# Designing a minibinder for a bacterial SprT-like domain-containing protein

Target sequence: MPECERYCKTSKLGNMKQPQKAKPRPKRLRVMNLNWSVRFMDQSCKEATQSWGWCDYGDQTIFICEDQKPDAMADTFLHEVLHAIVYSLGANVKEEENIVHRMATGLCTVWKQNPSAFKWWESLL

Starting binder: SNPDEITVRLPGGVLLIFLPETVSLEELERVVDEARGTDPKEVRLSRMKIEGEPRYVIRVVYYPQ

Co-folded model of the target and the binder:
């Protein structure tokens, strides 16, 4: 019966996930000269809206579906921030959605691969 | 119109209409019927929470121009 006890102990250990320290989610965000609200939506958001996030330019609000893995949520957040930047610049960006999508993913990846470089960069701001 | 109704336009001819959970079923049906009257490709009624507060959301998709 040691196999059963070992399996049961492993199952309990497998359910005891180490707590992840989550930093507070932003509620507001300054993008250039404009103030934006950030709001998070529950697990049904993707099904209800068919979107992982969006900008409401009229109310200057960024909406993020919280039912995402952390790296996907970071990608979505940056995606919406890039749209907000384009809005603040008054730019007419050709194929904005495609470019913003690729840039958000690329930037998140480069940041994740180079944490020390981006800590140095932040120290200069 | 309902002063608590919020409409958001998304890319691709998509409209989201949000209503508080406290609206009557009659009001909810009226808003859905009005959306269906605009000749959409699809109308879907769902619920979601925004900052923990439930809302009805009506997603309306239009045909491309």
């Amino acid at each position: 019966m040691p196999e059963c006890e070992r399996y049961c102990k492993t199952s309990k250990l497998g359910n005891m996930k180490q707590p992840q320290k989550a930093k507070p989610r932003p509620k507001r965000l300054r993008v250039m000269n404009l103030n934006w609200s950030v709001r998070f939506m529950d697990q049904s958001c993707k099904e209800a809206t068919q979107s992982w996030g969006w900008c409401d330019y009229g109310d200057q609000t960024i909406f993020i579906c919280e039912d995402q893995k952390p790296d996907a949520m970071a990608d979505t957040f940056l995606h919406e921030v890039l749209h907000a930047i384009v809005y603040s610049l008054g730019a007419n960006v050709k194929e904005e959605e495609n470019i913003v999508h690729r840039m958000a993913t690329g930037l998140c990846t480069v940041w994740k691969q180079n944490p020390s470089a981006f800590k140095w960069w932040e120290s200069l701001l | 119109s309902n002063p608590d109704e919020i409409t958001v336009r998304l890319p691709g001819g998509v409209l989201l209409i949000f209503l508080p959970e406290t609206v009557s079923l009659e009001e909810l049906e009226r808003v859905v019927d009005e959306a269906r009257g605009t000749d959409p490709k699809e109308v879907r009624l769902s619920r979601m929470k925004i900052e923990g507060e439930p809302r009805y959301v009506i997603r309306v998709v239009y045909y491309p121009q």

However plausible they seem, the structures and binding effects described here are computed predictions, not measurements.

## Variant 1

How does phenylalanine in place of the binder's Glu51 look for binding?

Prediction: Poor; binding deteriorates. This loop position trades a charge for an aromatic ring. Neither version docks convincingly, so contacts cannot explain the decline. The starting binder remains the working design, the best so far and the basis for the next mutation.

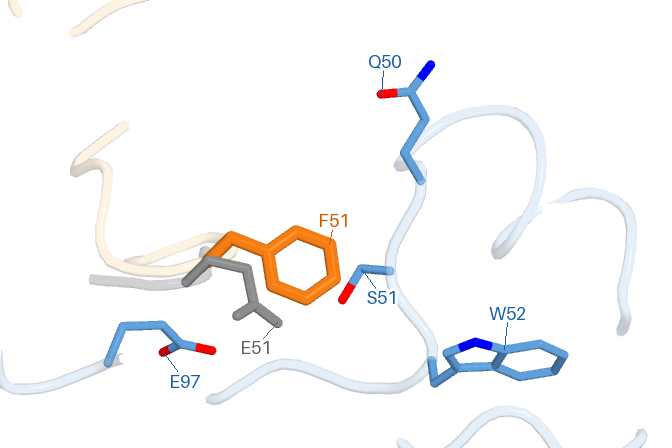
Phenylalanine (orange) in place of Glu51 (gray, old binder overlaid on the new pose), with target Gln50, Ser51, Trp52 and Glu97 in blue. These views use one predicted model apiece and draw its polar contacts as dashes; the description keeps to bonds found in a majority of the models.

## Variant 2

What does isoleucine in place of the binder's Ser46 do to complex formation?

Prediction: Complex formation is disfavoured. Isoleucine generally suits a strand, but here in the binder's third strand it yields no reliable docking to interpret. Ser46 stays.

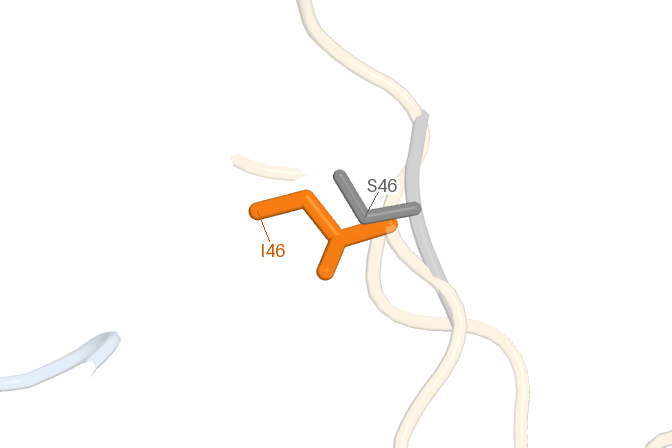
Isoleucine in place of Ser46, old binder overlaid on the new pose, with no target residue near enough to draw.

## Variant 3

Does proline in place of the binder's Glu51 weaken the interaction?

Prediction: Yes, it weakens it. Proline restricts the loop and removes a backbone hydrogen-bond donor, but with docking still uncertain, the cause is unknown. The mutation is dropped.

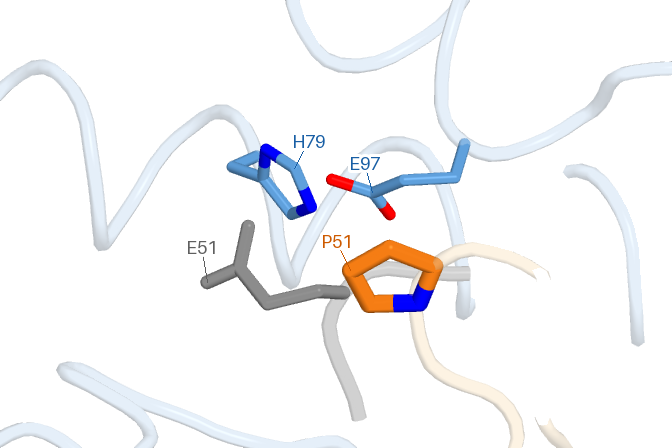
Proline in place of Glu51, old binder overlaid on the new pose, with target His79 and Glu97.

## Variant 4

Is binding lower or higher with tyrosine in place of the binder's Arg55?

Prediction: Much higher. The binder now has a well-defined pose, although Tyr55, in its fourth strand, makes no consistent target contact. Removing a positive charge near target Arg39 may relieve repulsion, but the contacts do not establish this. This variant becomes the working design.

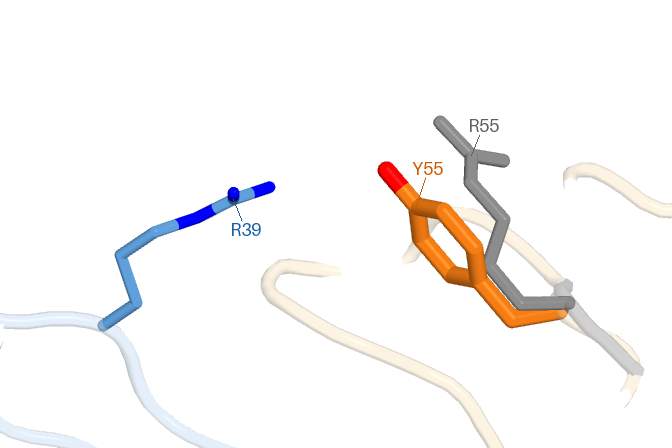
Tyrosine in place of Arg55, with target Arg39.

## Variant 5

Would lysine in place of the binder's Arg59 hurt binding?

Prediction: Yes, binding suffers badly. From the fourth strand, Arg59 hydrogen-bonds to the backbone of target Thr49 and lies against Thr49 and Gln50, at the end of a helix. With lysine, the pose becomes unreliable. The charge is preserved, so arginine's reach and flat, hydrogen-bonding tip probably matter. Arg59 stays.

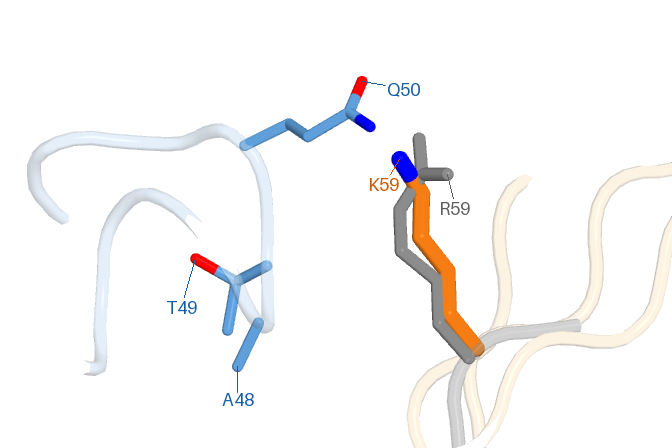
Lysine in place of Arg59, with target Ala48, Thr49 and Gln50.

## Variant 6

Is the effect on affinity positive, negative or null with glutamine in place of the binder's Met48 and glutamate in place of its Arg59?

Prediction: Strongly negative. Met48, in the third strand, nestles against target Met41, Ser44, Cys45 and Ala48. Glutamine brings a polar amide to this largely nonpolar patch, while glutamate cannot donate Arg59's hydrogen bond. Either could explain why the binder no longer docks reliably, and neither is kept.

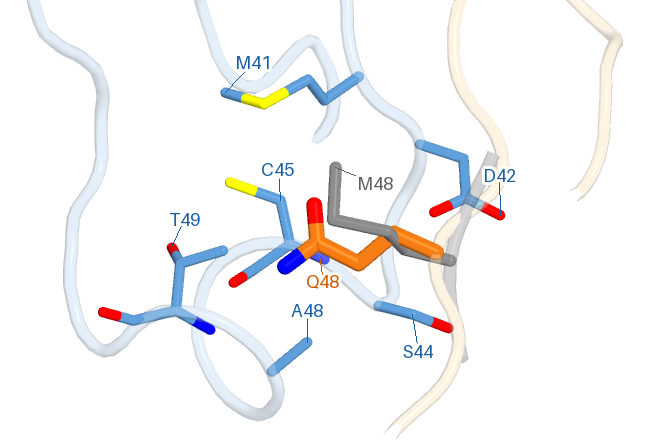
Glutamine in place of Met48, overlaid on the earlier pose, with target Met41, Ser44, Cys45 and Ala48.

## Variant 7

How does aspartate in place of the binder's Glu51 look for binding?

Prediction: Unremarkable, with binding about the same. Both acids touch target Arg39 and hydrogen-bond to the Phe40 backbone. The shorter aspartate gives up packing against Phe40 and moves the salt bridge from target Arg25 to Arg39, apparently an even trade. Elsewhere, binder Met48 reaches target Thr49, and binder Tyr55 hydrogen-bonds to Arg39. The working design keeps Glu51.

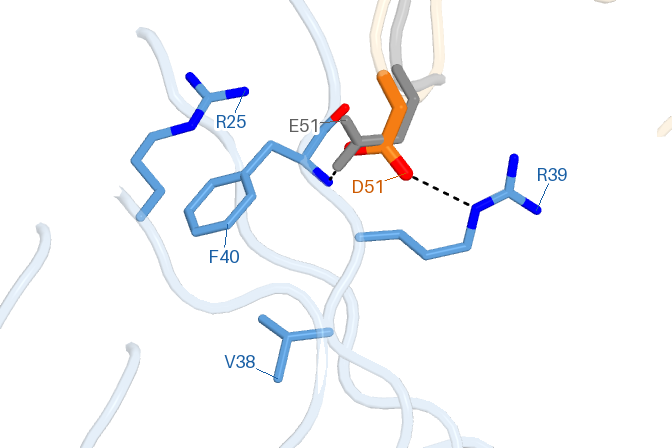
Aspartate in place of Glu51, with target Arg25, Arg39 and Phe40.

## Variant 8

What happens to complex formation with valine in place of the binder's Ile6 and tyrosine in place of its Ser46?

Prediction: It is strongly disfavoured. Ile6, in the first strand, only grazes target Asp56, while Ser46 sits against target Ala48. The variant has no dependable pose. Tyrosine may crowd the target helix, but its effect cannot be separated from valine's. Both are discarded.

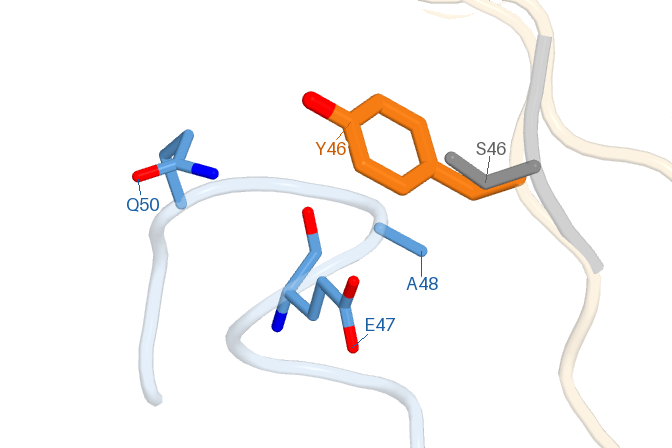
Tyrosine in place of Ser46, overlaid on the earlier pose, with target Glu47, Ala48 and Gln50.

## Variant 9

Does isoleucine in place of the binder's Phe18 weaken the interaction?

Prediction: No, the interaction tightens. Both side chains reach from the second strand to target Trp54. The smaller isoleucine may let the surfaces settle together, since contacts appear elsewhere: binder Ile6 with target Phe63, binder Met48 with target Thr49, and a hydrogen bond from binder Tyr55 to target Arg39. Ile18 joins the working design.

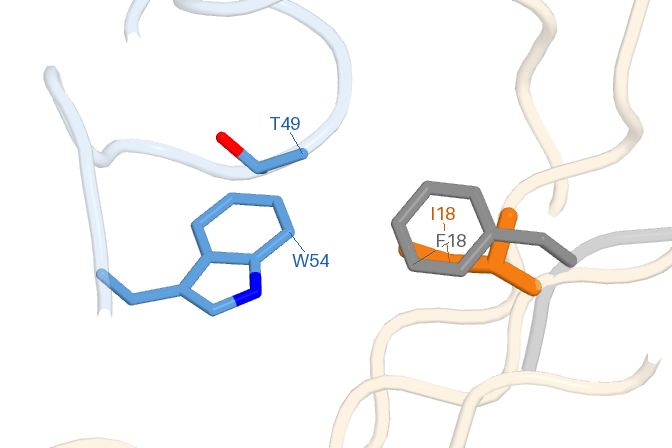
Isoleucine in place of Phe18, with target Thr49 and Trp54.

## Variant 10

Is binding lower or higher with leucine in place of the binder's Tyr55?

Prediction: Much lower. Leucine cannot reproduce tyrosine's hydrogen bond to target Arg39, and the docking becomes uncertain. Since leucine is also uncharged, tyrosine's advantage over the original arginine probably involves its ring or hydroxyl, beyond the loss of charge. Tyr55 stays.

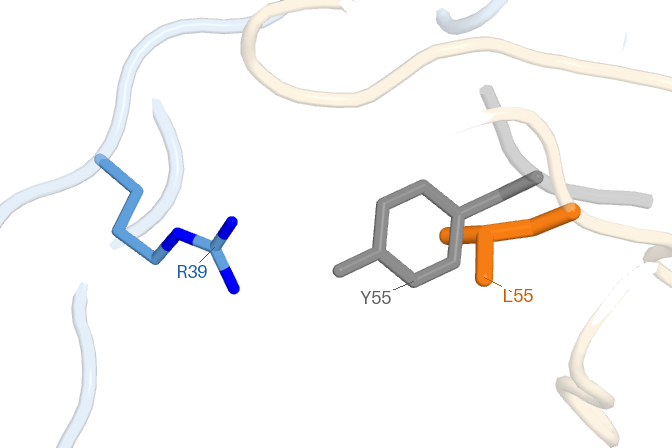
Leucine in place of Tyr55, with target Arg39.

## Variant 11

Would leucine in place of the binder's Ile50, together with isoleucine in place of its Arg59, hurt binding?

Prediction: Yes, severely. Ile50, in the third strand, rests on Arg39, Met41 and Phe63 of the target's sheet. The mutations reshape that contact and remove the side chain that hydrogen-bonds to target Thr49. No convincing pose remains, and this variant alone cannot apportion the loss. Neither mutation is kept.

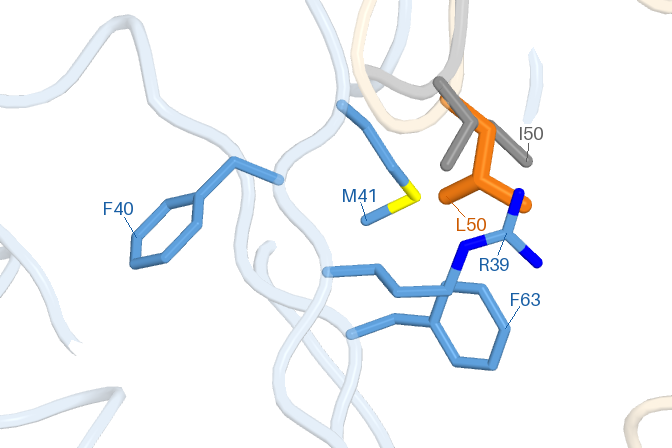
Leucine in place of Ile50, overlaid on the earlier pose, with target Arg39, Met41 and Phe63.

## Variant 12

Is the effect on affinity positive, negative or null with only leucine in place of the binder's Ile50?

Prediction: Strongly negative. Even with Arg59 intact, this mutation is enough to unsettle the pose. Leucine matches isoleucine in size and hydrophobicity but branches farther from the backbone, suggesting that the fit against target Arg39, Met41 and Phe63 depends on shape. Ile50 stays.

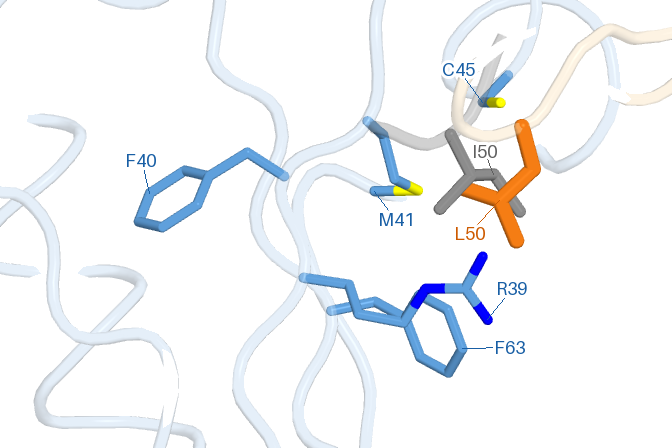
Leucine in place of Ile50, with target Arg39, Met41, Cys45 and Phe63.

## Variant 13

How does binding look with glycine in place of the binder's Asp4 and aspartate in place of its Glu51?

Prediction: Promising; binding improves. Loop position 4 has no lasting target contact before or after. Asp51 preserves the hydrogen bonds to the target Phe40 backbone and adds a salt bridge with Arg39, whereas Glu51 has no salt bridge in this background. That may help, but aspartate alone was neutral earlier, so neither mutation can take sole credit. Both enter the working design.

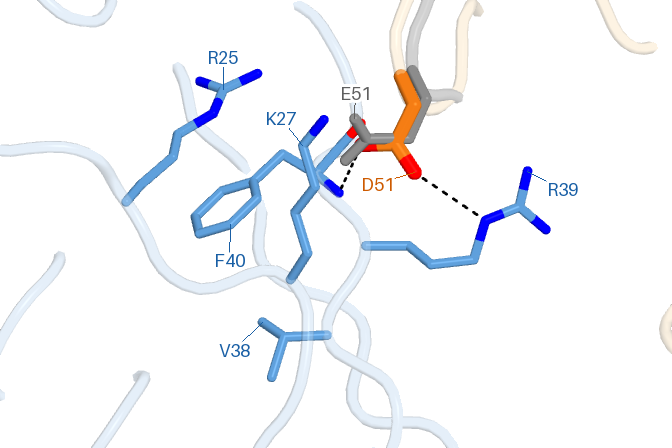
Aspartate in place of Glu51, with target Arg25, Lys27, Arg39 and Phe40.

## Variant 14

What does lysine in place of the binder's Ile50 do to complex formation?

Prediction: Complex formation is strongly disfavoured. Ile50 presses against target Arg39 and Phe63, whereas the lysine variant finds no reliable pose. Lysine lacks the branched shape this site seems to need, and its charge may also repel Arg39. The mutation is dropped.

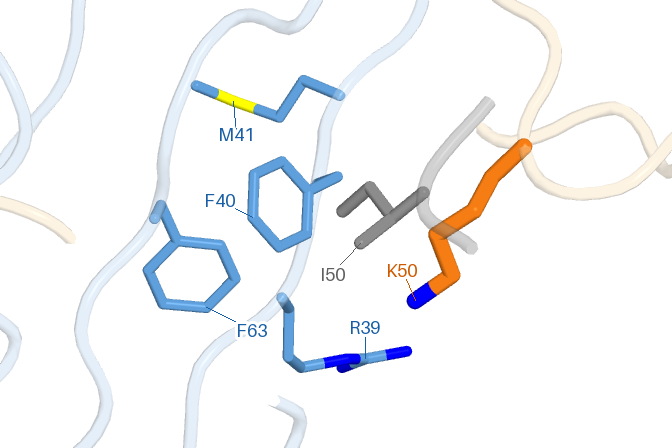
Lysine in place of Ile50, overlaid on the earlier pose, with target Arg39, Met41 and Phe63.

## Variant 15

Do tyrosine in place of the binder's Met48 and leucine in place of its Arg59 weaken the interaction?

Prediction: Yes, greatly. A rigid ring may not fit where methionine threads between target Met41 and the helix, and leucine cannot supply the hydrogen bond to target Thr49. Either or both could account for the uncertain docking. The working design is unchanged.

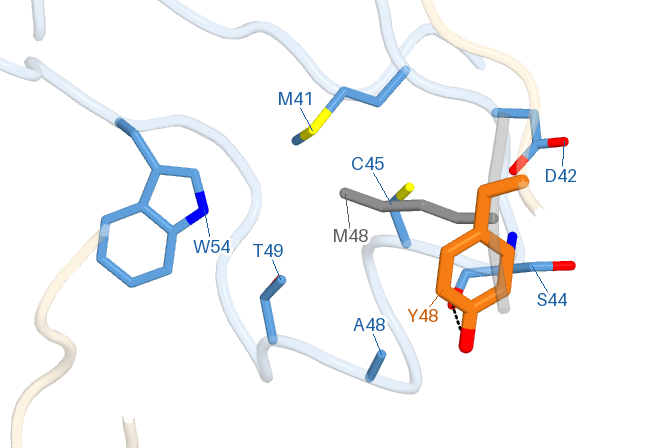
Tyrosine in place of Met48, with target Met41, Ser44, Cys45, Ala48 and Thr49.

## Variant 16

Is binding lower or higher with leucine in place of the binder's Asn2?

Prediction: Neither; it is essentially the same. Neither side chain at this loop position engages the target consistently, which probably explains the indifference. Asn2 stays.

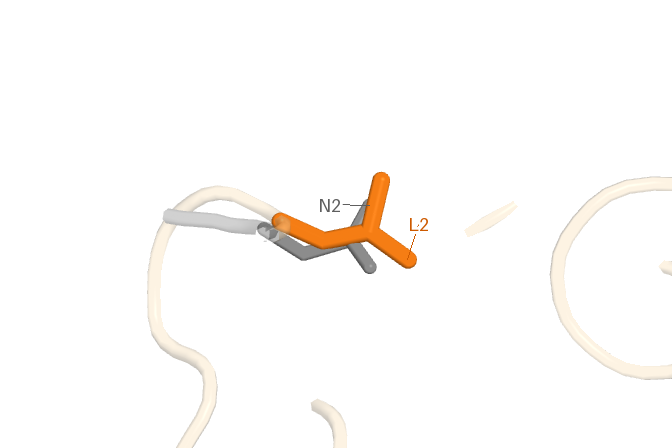
Leucine in place of Asn2, with no target residue near enough to draw.

## Variant 17

Would valine in place of the binder's Met48 hurt binding?

Prediction: Yes, binding suffers greatly. Valine still touches target Ser44 and Cys45 but loses Met41, Ala48 and Thr49, and a new contact between binder Val8 and target Asp56 does not compensate. Valine appears too short to span the patch. Met48 stays.

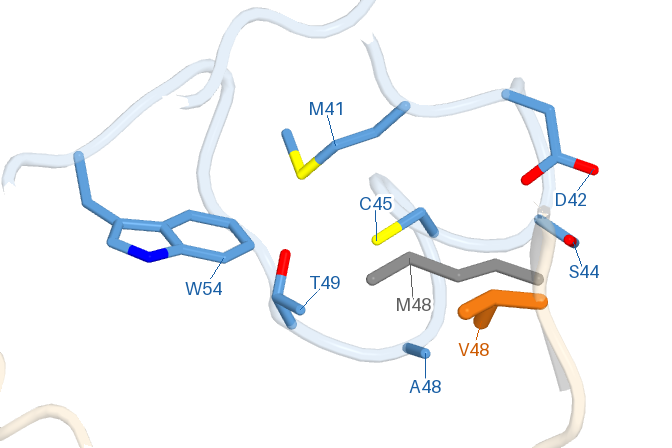
Valine in place of Met48, with target Met41, Ser44, Cys45, Ala48 and Thr49.

## What the target wants from a binder

The best design is variant 13, carrying Gly4, Ile18, Asp51 and Tyr55. It has a well-defined modelled interface and is predicted to bind far better than the starting binder.

Final binder: SNPGEITVRLPGGVLLIILPETVSLEELERVVDEARGTDPKEVRLSRMKIDGEPYYVIRVVYYPQ

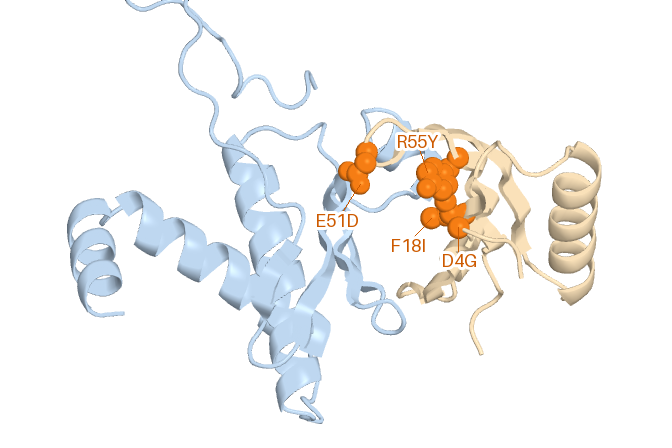
The final complex, with the target pale blue, the binder pale orange and the side chains that differ from the start as orange spheres.

The predictions favor closely fitted nonpolar side chains. The binder's long, flexible Met48 spans target Met41 and the helix from Ser44 to Thr49, while its Ile50 fits against target Arg39 and Phe63. Binder Val8, Leu10, Leu16 and Ile18 gather around target Trp54, with isoleucine preferred over phenylalanine at 18.

Around this core, they favor specific polar partners. Target Arg39 takes a hydrogen bond from binder Tyr55 and a salt bridge from binder Asp51, though glutamate also serves at 51. Binder Lys49 and Asp51 pair backbone to backbone with target Asp42 and Phe40, respectively, and binder Arg59 hydrogen-bonds to the backbone of target Thr49.

On the binder, the predictions argue against valine at 48, leucine or lysine at 50, arginine or leucine at 55 and, more tentatively, bulk at 46. Every variant that replaces Arg59 fares far worse, even with lysine. At the main contacts, matching charge or hydrophobicity is not enough: length and shape appear to matter too.